# Changing a minibinder against an RES domain-containing protein

The target is an RES domain-containing protein from Microbacteriaceae.

Target sequence: MLEVLGAARPGVLMFRHTGVFDRARLTVSYVLDPAEHESRLANGMGAETDEYLLAGLLTLPVDDIAPVDARFVKLLSTRKASRAVTIVNDPDGGAWGRRLLGSPVEVIEIEAESMDAAHRWTGYGPRLARTAGGIETFELTKAAHYGIGIVTPDGQRLLEPSTSRPLRWTSARWRFAELVYAQFRELGG

Starting binder: STLLEKTLFYLELLQDGGQPAFEIVIQKLKESGKSEETIAEARRQYEQGKKNVAKYKRENLGL

Computed backbone of the complex, before any changes:
């Protein structure tokens, strides 16, 4: 089930697997971050899929300590958060923090079972829709318009996904990367 | 897709300046070795989609 696609660059491997994500069956291709993965193994950590916690972490730098937004002080001071952030409380009631986690994977392709299904994952990465075989010109135009790639059951890529527009890094997108990582770990990665 | 579904898609496509998406499809048909007759039919269908949008606007949007 877990496929090794090769090296994205020296020492950095790419993987693919099929899994269920929020009730959608997807085949995902991704780059594993080896330092983040090794750090998580060394600290006995799996994936972090709590999107609210990830939102709090996104407000903090990795390479410096910064004031914690008041919205997140209580959350980030919990034992649950202790492996994801270093927190120093002020006598004045505020806090300073440094994020300890980054994303464990970079998602490079999201293949769904149909164009409507692929469209749902807008903003999470490049998208492919699997077709039954041939595809009408109208459907191909629709896919090209939305930037969704098209792949046949035998792996022929009739259109490539659009990658021309940068995607914003959000807590929702990070959570999805963490779900991919959770399944990577379950599959013996 | 129904005629209505196709017309509503073309309405969206034309509002977003979608001629380049259609030209990508034409280029793909050429790369796949399709005949000039097939390519001409694809272009005719696209032009018919634009006419269907104009009709839809007149009949449903008062334009």
């Amino acid at each position: 089930m877990l496929e090794v696609l090769g090296a994205a660059r020296p020492g950095v491997l790419m993987f693919r697997h099929t899994g269920v994500f929020d009730r959608a069956r997807l085949t995902v291709s991704y780059v594993l971050d080896p330092a983040e993965h090794e750090s998580r193994l060394a600290n006995g950590m799996g994936a972090e899929t709590d999107e609210y916690l990830l939102a709090g972490l996104l407000t903090l730098p990795v390479d410096d300590i910064a004031p914690v937004d008041a919205r997140f002080v209580k959350l980030l001071s919990t034992r649950k958060a202790s492996r994801a952030v270093t927190i120093v409380n002020d006598p004045d009631g505020g806090a300073w923090g440094r994020r300890l986690l980054g994303s464990p994977v970079e998602v490079i392709e999201i293949e769904a079972e149909s164009m409507d299904a692929a469209h749902r994952w807008t903003g999470y990465g490049p998208r492919l829709a699997r077709t039954a075989g041939g595809i009408e010109t109208f459907e191909l135009t629709k896919a090209a318009h939305y930037g969704i790639g098209i792949v046949t059951p035998d792996g022929q890529r009739l259109l490539e996904p659009s990658t021309s527009r940068p995607l914003r890094w959000t807590s929702a997108r990070w959570r999805f990367a963490e779900l991919v990582y959770a399944q990577f770990r379950e599959l013996g990665g | 897709s129904t005629l209505l579904e196709k017309t509503l898609f073309y309405l969206e496509l034309l509002q977003d300046g979608g001629q380049p998406a259609f030209e990508i499809v034409i280029q793909k048909l050429k790369e796949s070795g399709k005949s000039e007759e097939t390519i001409a039919e694809a272009r005719r269908q696209y032009e018919q989609g634009k006419k269907n949008v104009a009709k839809y606007k007149r009949e449903n949007l008062g334009l």

All structures and binding effects here are computed predictions, not experimental measurements.

## 1. Binder Lys57

The starting binder has no reliable pose, so the contacts of Lys57, in helix 3, are unknown. What does arginine in its place do?

Result: The modelled interface improves greatly, and this mutant becomes the incumbent. Arg57 makes no lasting contact with the target, so contacts do not explain the gain.

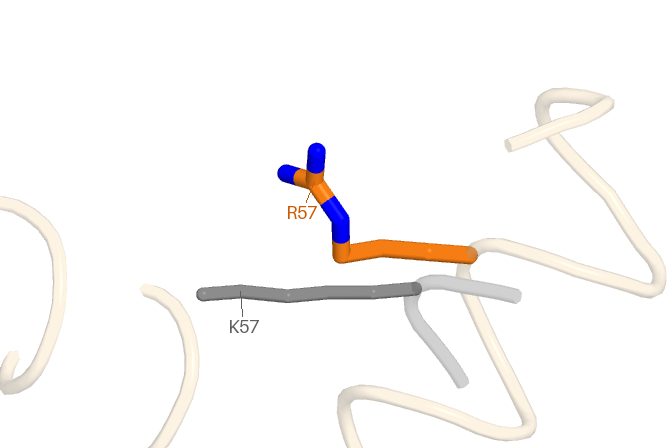
Arginine in place of Lys57, with no target residue near enough to draw; close-ups show old side chains gray, new ones orange and target residues blue. Only one of the repeated predictions is pictured each time, with dashes for its possible hydrogen bonds; some don't hold up in repeat predictions, and the text doesn't count them.

## 2. Binder Leu29

Leu29, in helix 2, grazes the target's Leu140, Ala144 and Leu159. How does phenylalanine fare in its place?

Result: The predicted loss is large, and no reliable pose remains. The rigid ring may not fit among its present neighbours.

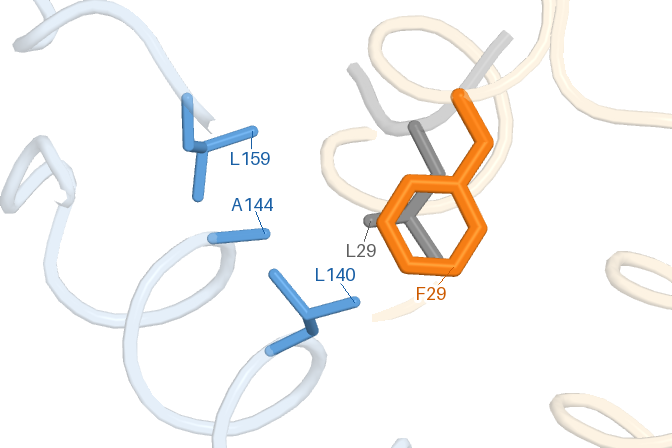
Phenylalanine in place of Leu29, overlaid on the earlier pose beside target Leu140, Ala144 and Leu159.

## 3. Binder Phe9

Phe9, in helix 1, rests against the target's Phe138, Lys142, His145 and Tyr146. What follows from tyrosine in its place?

Result: The modelled interface deteriorates sharply, leaving the pose uncertain. The added hydroxyl probably lacks room or a hydrogen-bond partner.

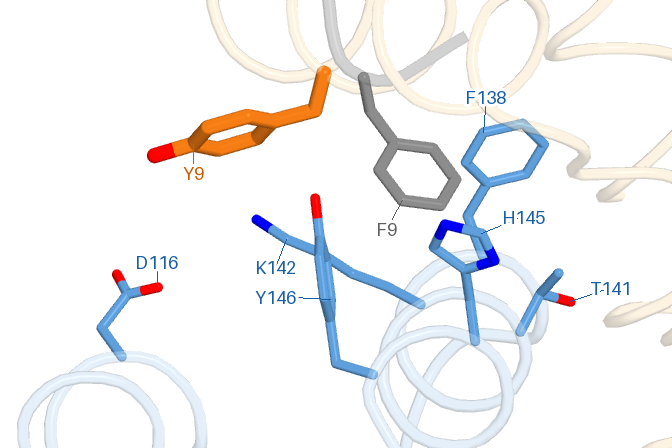
Tyrosine in place of Phe9, among target Phe138, Lys142, His145 and Tyr146.

## 4. Binder Lys28

Lys28, in helix 2, touches the target's Ala144 and hydrogen-bonds to its backbone. What about histidine in its place?

Result: The modelled interaction holds level, and the incumbent stays. His28 touches the target's Ala144 and Leu159 and bonds to the Glu160 backbone, so one hydrogen bond may stand in for another. Binder Gln45 loses its packing on target Phe138.

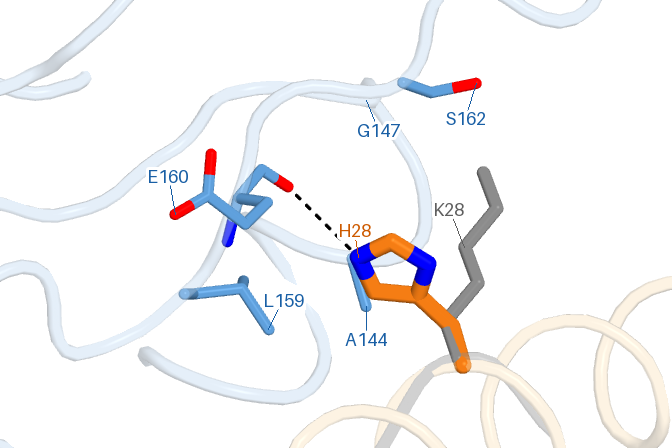
Histidine in place of Lys28, near target Ala144, Leu159 and Glu160.

## 5. Binder Phe22

Phe22, in helix 2, only brushes the target's Thr141. What happens with histidine in its place?

Result: The modelled interaction gets much weaker. His22 has no lasting target contact, and the pose shifts. Binder Ala21 and Ile24 meet target Ala144, while binder Ser1 and Asp16 lose their hydrogen bonds to target Glu139 and His145. Phe22 may support the binder's own fold.

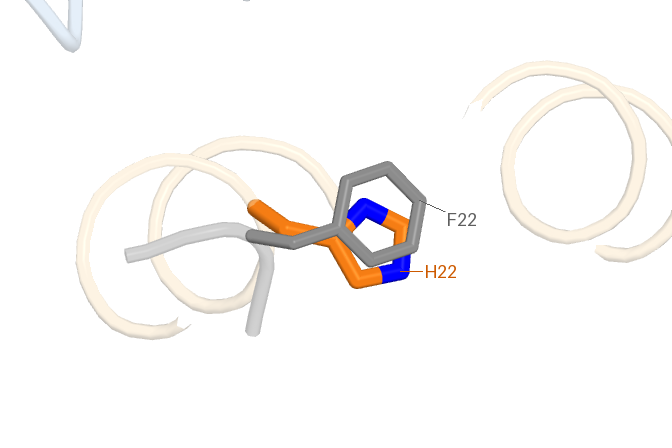
Histidine in place of Phe22, with the old binder overlaid on the new pose and no target residue near enough to draw.

## 6. Binder Lys34

Lys34, in a loop, lies against the target's Leu140 and hydrogen-bonds to the Leu158 backbone. What does isoleucine in its place bring?

Result: A clear predicted gain makes this the incumbent. Ile34 gives up the bond but still touches Leu140. Binder Leu29 now packs against target Leu159 and binder Thr38 against target Thr137, though Gln45 loses its packing on Phe138. A nonpolar side chain plausibly suits this leucine-rich patch.

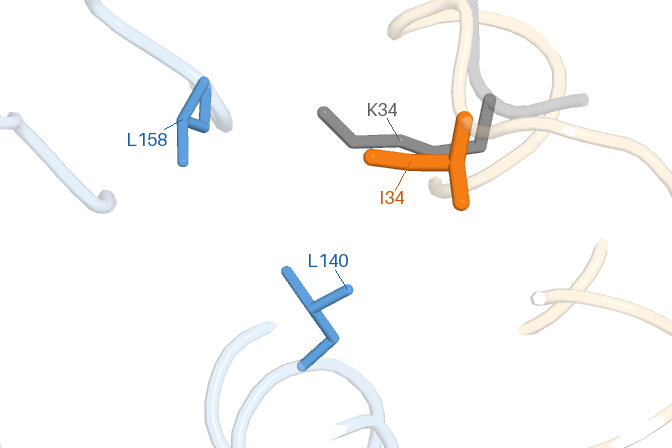
Isoleucine in place of Lys34, beside target Leu140 and Leu158.

## 7. Binder Glu12 and Gln45

Glu12, in helix 1, touches and hydrogen-bonds to the target's Tyr146. Gln45, in helix 3, touches the target's Thr137 and bonds to the Phe138 backbone. What about valine in place of each?

Result: The modelled interface deteriorates severely, with no dependable pose. Valine's side chain cannot hydrogen-bond and suits helices poorly, but either change could be responsible.

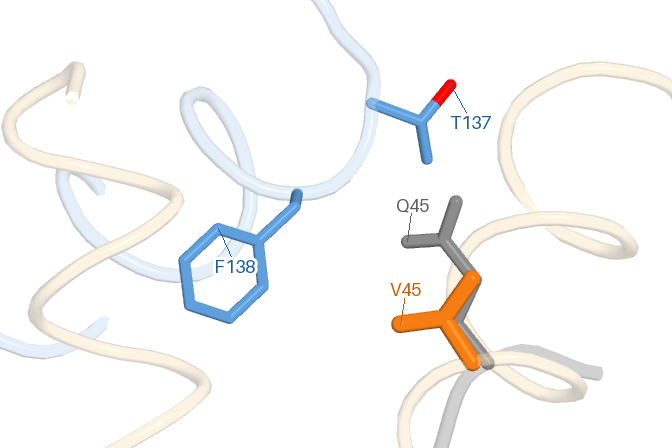
Valine in place of Gln45, overlaid on the earlier pose near target Thr137 and Phe138.

## 8. Binder Lys28

Lys28 still touches the target's Ala144 and bonds to its backbone. How does phenylalanine do in its place?

Result: This is a large predicted loss, and the pose becomes uncertain. Unlike lysine and histidine, phenylalanine offers no side-chain hydrogen bond, which may be why.

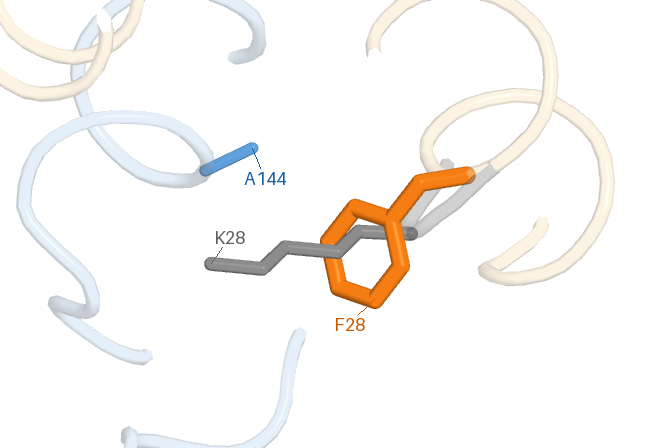
Phenylalanine in place of Lys28, overlaid on the earlier pose by target Ala144.

## 9. Binder Glu41

Glu41, in helix 3, leans on the target's Thr137. What does lysine in its place do, with its opposite charge?

Result: The modelled interface is essentially unchanged, so the incumbent stays. Lys41 keeps the contact, suggesting that charge matters little here.

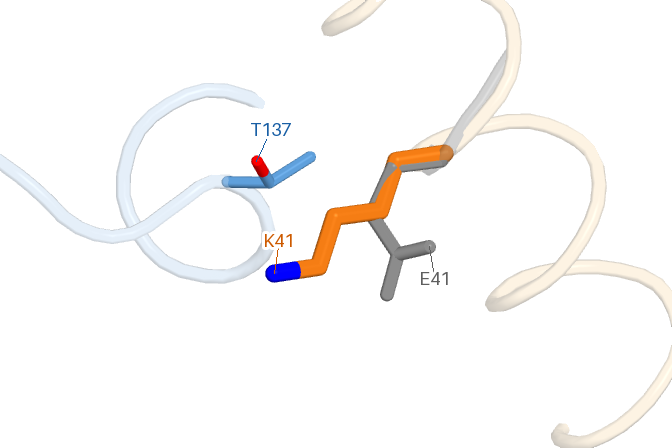
Lysine in place of Glu41, beside target Thr137.

## 10. Binder Gln27

Gln27, in helix 2, has no lasting target contact. What comes of glutamate in its place?

Result: There is no real predicted gain or loss, and the change is dropped. Glu27 also stays clear of the target, probably leaving its charge in solvent.

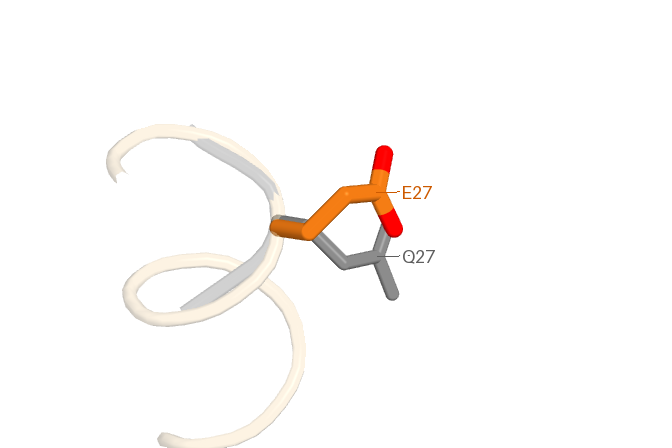
Glutamate in place of Gln27, with no target residue near enough to draw.

## 11. Binder Leu29 and Ser32

In helix 2, Leu29 now rests on the target's Leu140 and Leu159, while Ser32 grazes its Leu158 and Leu159. What about phenylalanine in place of Leu29 with asparagine in place of Ser32?

Result: The modelled interaction gets clearly stronger, and both changes enter the incumbent. Phe29 packs against the target's Leu140, Thr141 and Ala144. Asn32 touches Leu159 and bonds to the Glu160 backbone. Binder Asp16 gains packing on target His145, while binder Ile34 leaves Leu140.

Phe29 brought a large predicted loss in mutant 2, so context apparently matters. Asn32, Ile34 or both may accommodate the ring, and neither new change can take the credit alone.

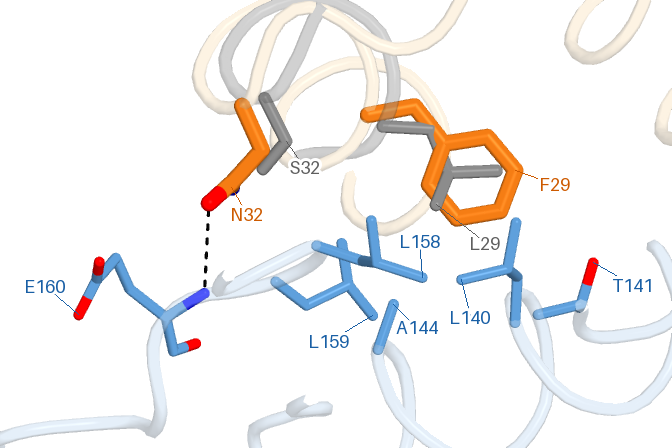
Phenylalanine in place of Leu29 and asparagine in place of Ser32, near target Leu140, Thr141, Ala144, Leu159 and Glu160.

## 12. Binder Asp16

Asp16, in helix 1, touches and hydrogen-bonds to the target's His145. What happens with asparagine in its place?

Result: The modelled interaction stays about as strong, and the incumbent remains. Asn16 loses contact, but binder Glu12 moves its bond from target Tyr146 to His145, perhaps compensating.

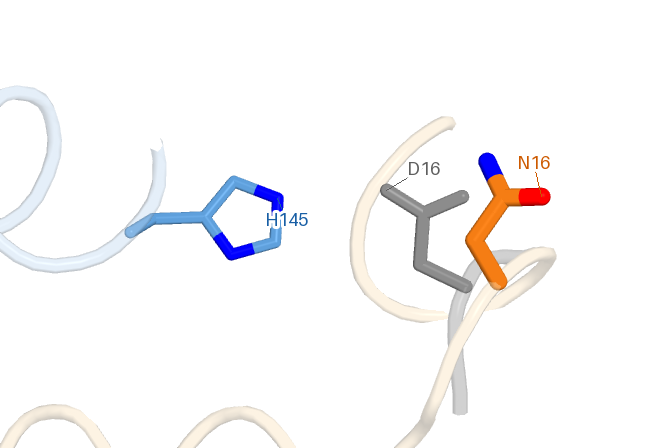
Asparagine in place of Asp16, near target His145.

## 13. Binder Lys28

Lys28 retains its packing and backbone bond at the target's Ala144. What does arginine in its place offer?

Result: The modelled interface holds steady, and lysine stays. Arg28 keeps the bond and trades the packing for contact and a hydrogen bond with target Ser162. Hydrogen-bond donors seem largely interchangeable here.

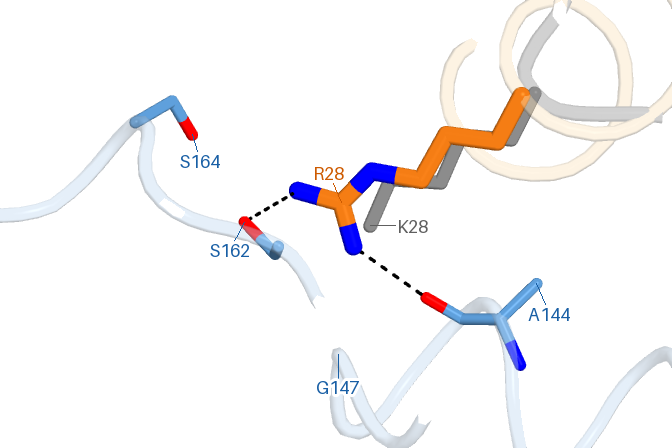
Arginine in place of Lys28, near target Ala144 and Ser162.

## 14. Binder Glu41 and Gln45

Both residues touch the target's Thr137, and Gln45 also packs against Phe138 and bonds to its backbone. What about methionine in place of each?

Result: The modelled interaction gets far weaker. The pose shifts, neither methionine holds a contact, and binder Thr38 leaves Thr137. Losing Gln45's bond is a plausible cause, though the pair cannot be separated.

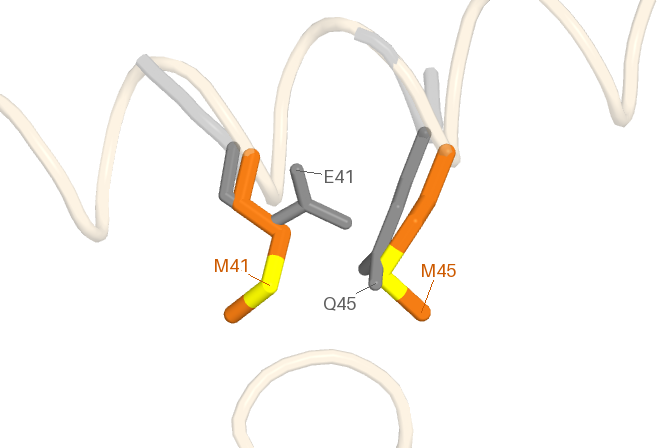
Methionine in place of Glu41 and Gln45, with the old binder overlaid on the new pose and no target residue near enough to draw.

## 15. Binder Glu41

Glu41 still leans on the target's Thr137. How does proline fare in its place?

Result: The modelled interface is about the same, so glutamate stays. Pro41 only grazes Thr137, and binder Gln45 loses its backbone bond, so that bond alone seems dispensable. Binder Ile34 regains target Leu140, possibly offsetting this.

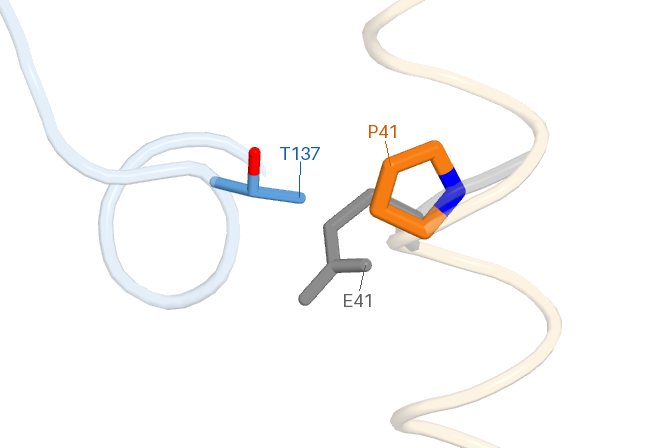
Proline in place of Glu41, near target Thr137.

## 16. Binder Val25

Val25, in helix 2, sits against the target's Thr141, Ala144 and His145. What does isoleucine in its place do?

Result: Predicted binding is much as before, and the incumbent stands. Ile25 meets the same residues, so the extra carbon apparently fits. Binder Glu12 and Asp16 lose their packing on target Tyr146 and His145, respectively.

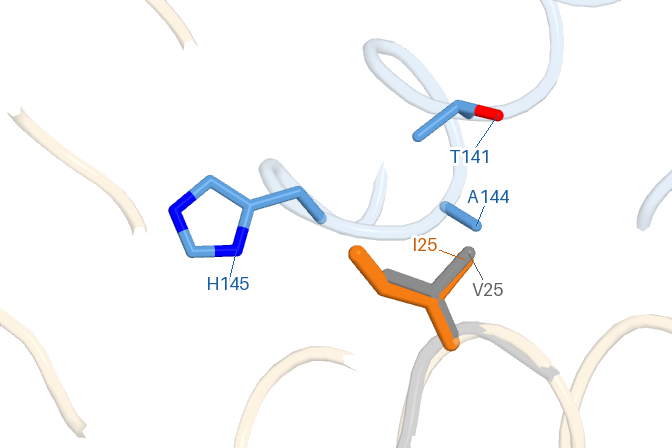
Isoleucine in place of Val25, against target Thr141, Ala144 and His145.

## 17. Binder Gln45

Gln45 touches the target's Thr137 and Phe138, bonding to the latter's backbone. What follows from glutamate in its place?

Result: The modelled interaction holds level, and glutamine stays. Glu45 keeps the bond and the Thr137 contact but not the Phe138 packing, while binder Glu41 gains a bond to Thr137. Similar length and polarity probably suffice.

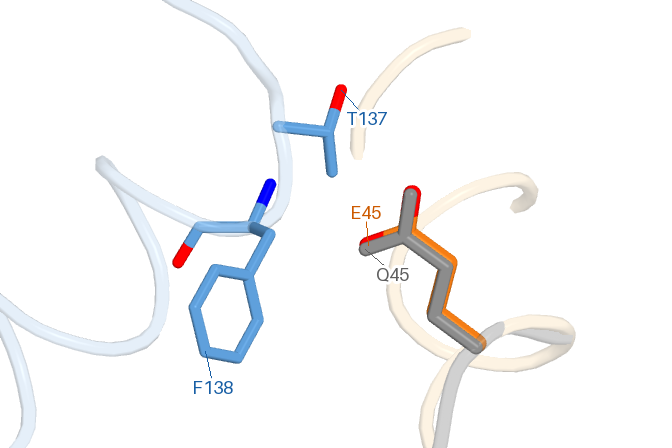
Glutamate in place of Gln45, beside target Thr137 and Phe138.

## 18. Binder Glu41

Glu41's partner remains the target's Thr137. What about valine in its place?

Result: The modelled interface shows little difference, and the incumbent stays. Val41 also touches Thr137, a contact that seems to need no particular chemistry.

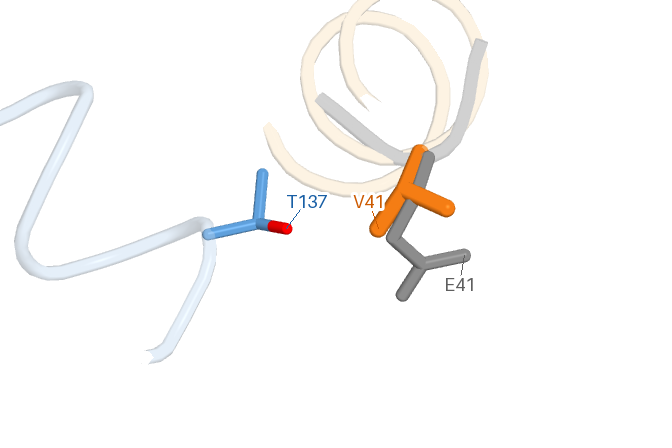
Valine in place of Glu41, beside target Thr137.

## What the predictions favor

The best design is mutant 11, which carries Phe29, Asn32, Ile34 and Arg57. Its modelled interface is confident and greatly improved over the start.

Final binder: STLLEKTLFYLELLQDGGQPAFEIVIQKFKENGISEETIAEARRQYEQGKKNVAKYRRENLGL

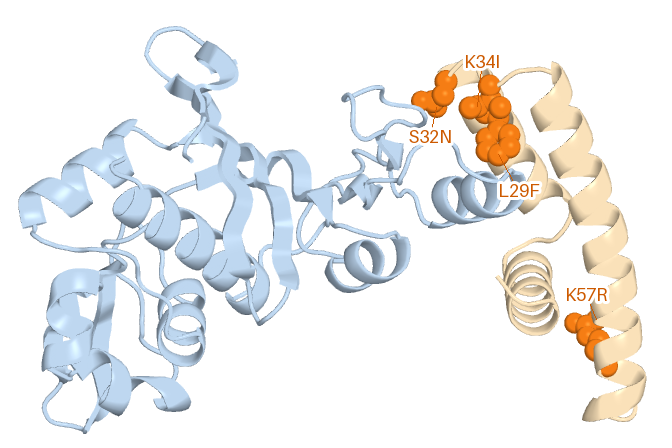
The final complex, with the target pale blue, the binder pale orange and side chains that differ from the start as orange spheres.

The predictions favor a nonpolar centre against the target's helix from Thr137 to Tyr146. That means phenylalanine at binder position 9, against target Phe138, Thr141, Lys142, His145 and Tyr146, and valine or isoleucine at binder position 25. Toward the target's Leu140 and Leu159, they favor binder Ile34 with the Phe29 and Asn32 pair.

Around this centre, they favor polar side chains that can reach the target's backbone: lysine, arginine or histidine at binder position 28, and glutamine or glutamate at 45. Binder Glu12 and Asp16 bond to target Tyr146 and His145, though asparagine is tolerated at 16. Binder position 41 accepts varied side chains and 27 accepts a negative charge, while Arg57 is favored for reasons the contacts leave open.

In the binder, the predictions argue against Tyr9, His22, Phe28, Phe29 without its accompanying changes, paired valines at 12 and 45, and paired methionines at 41 and 45.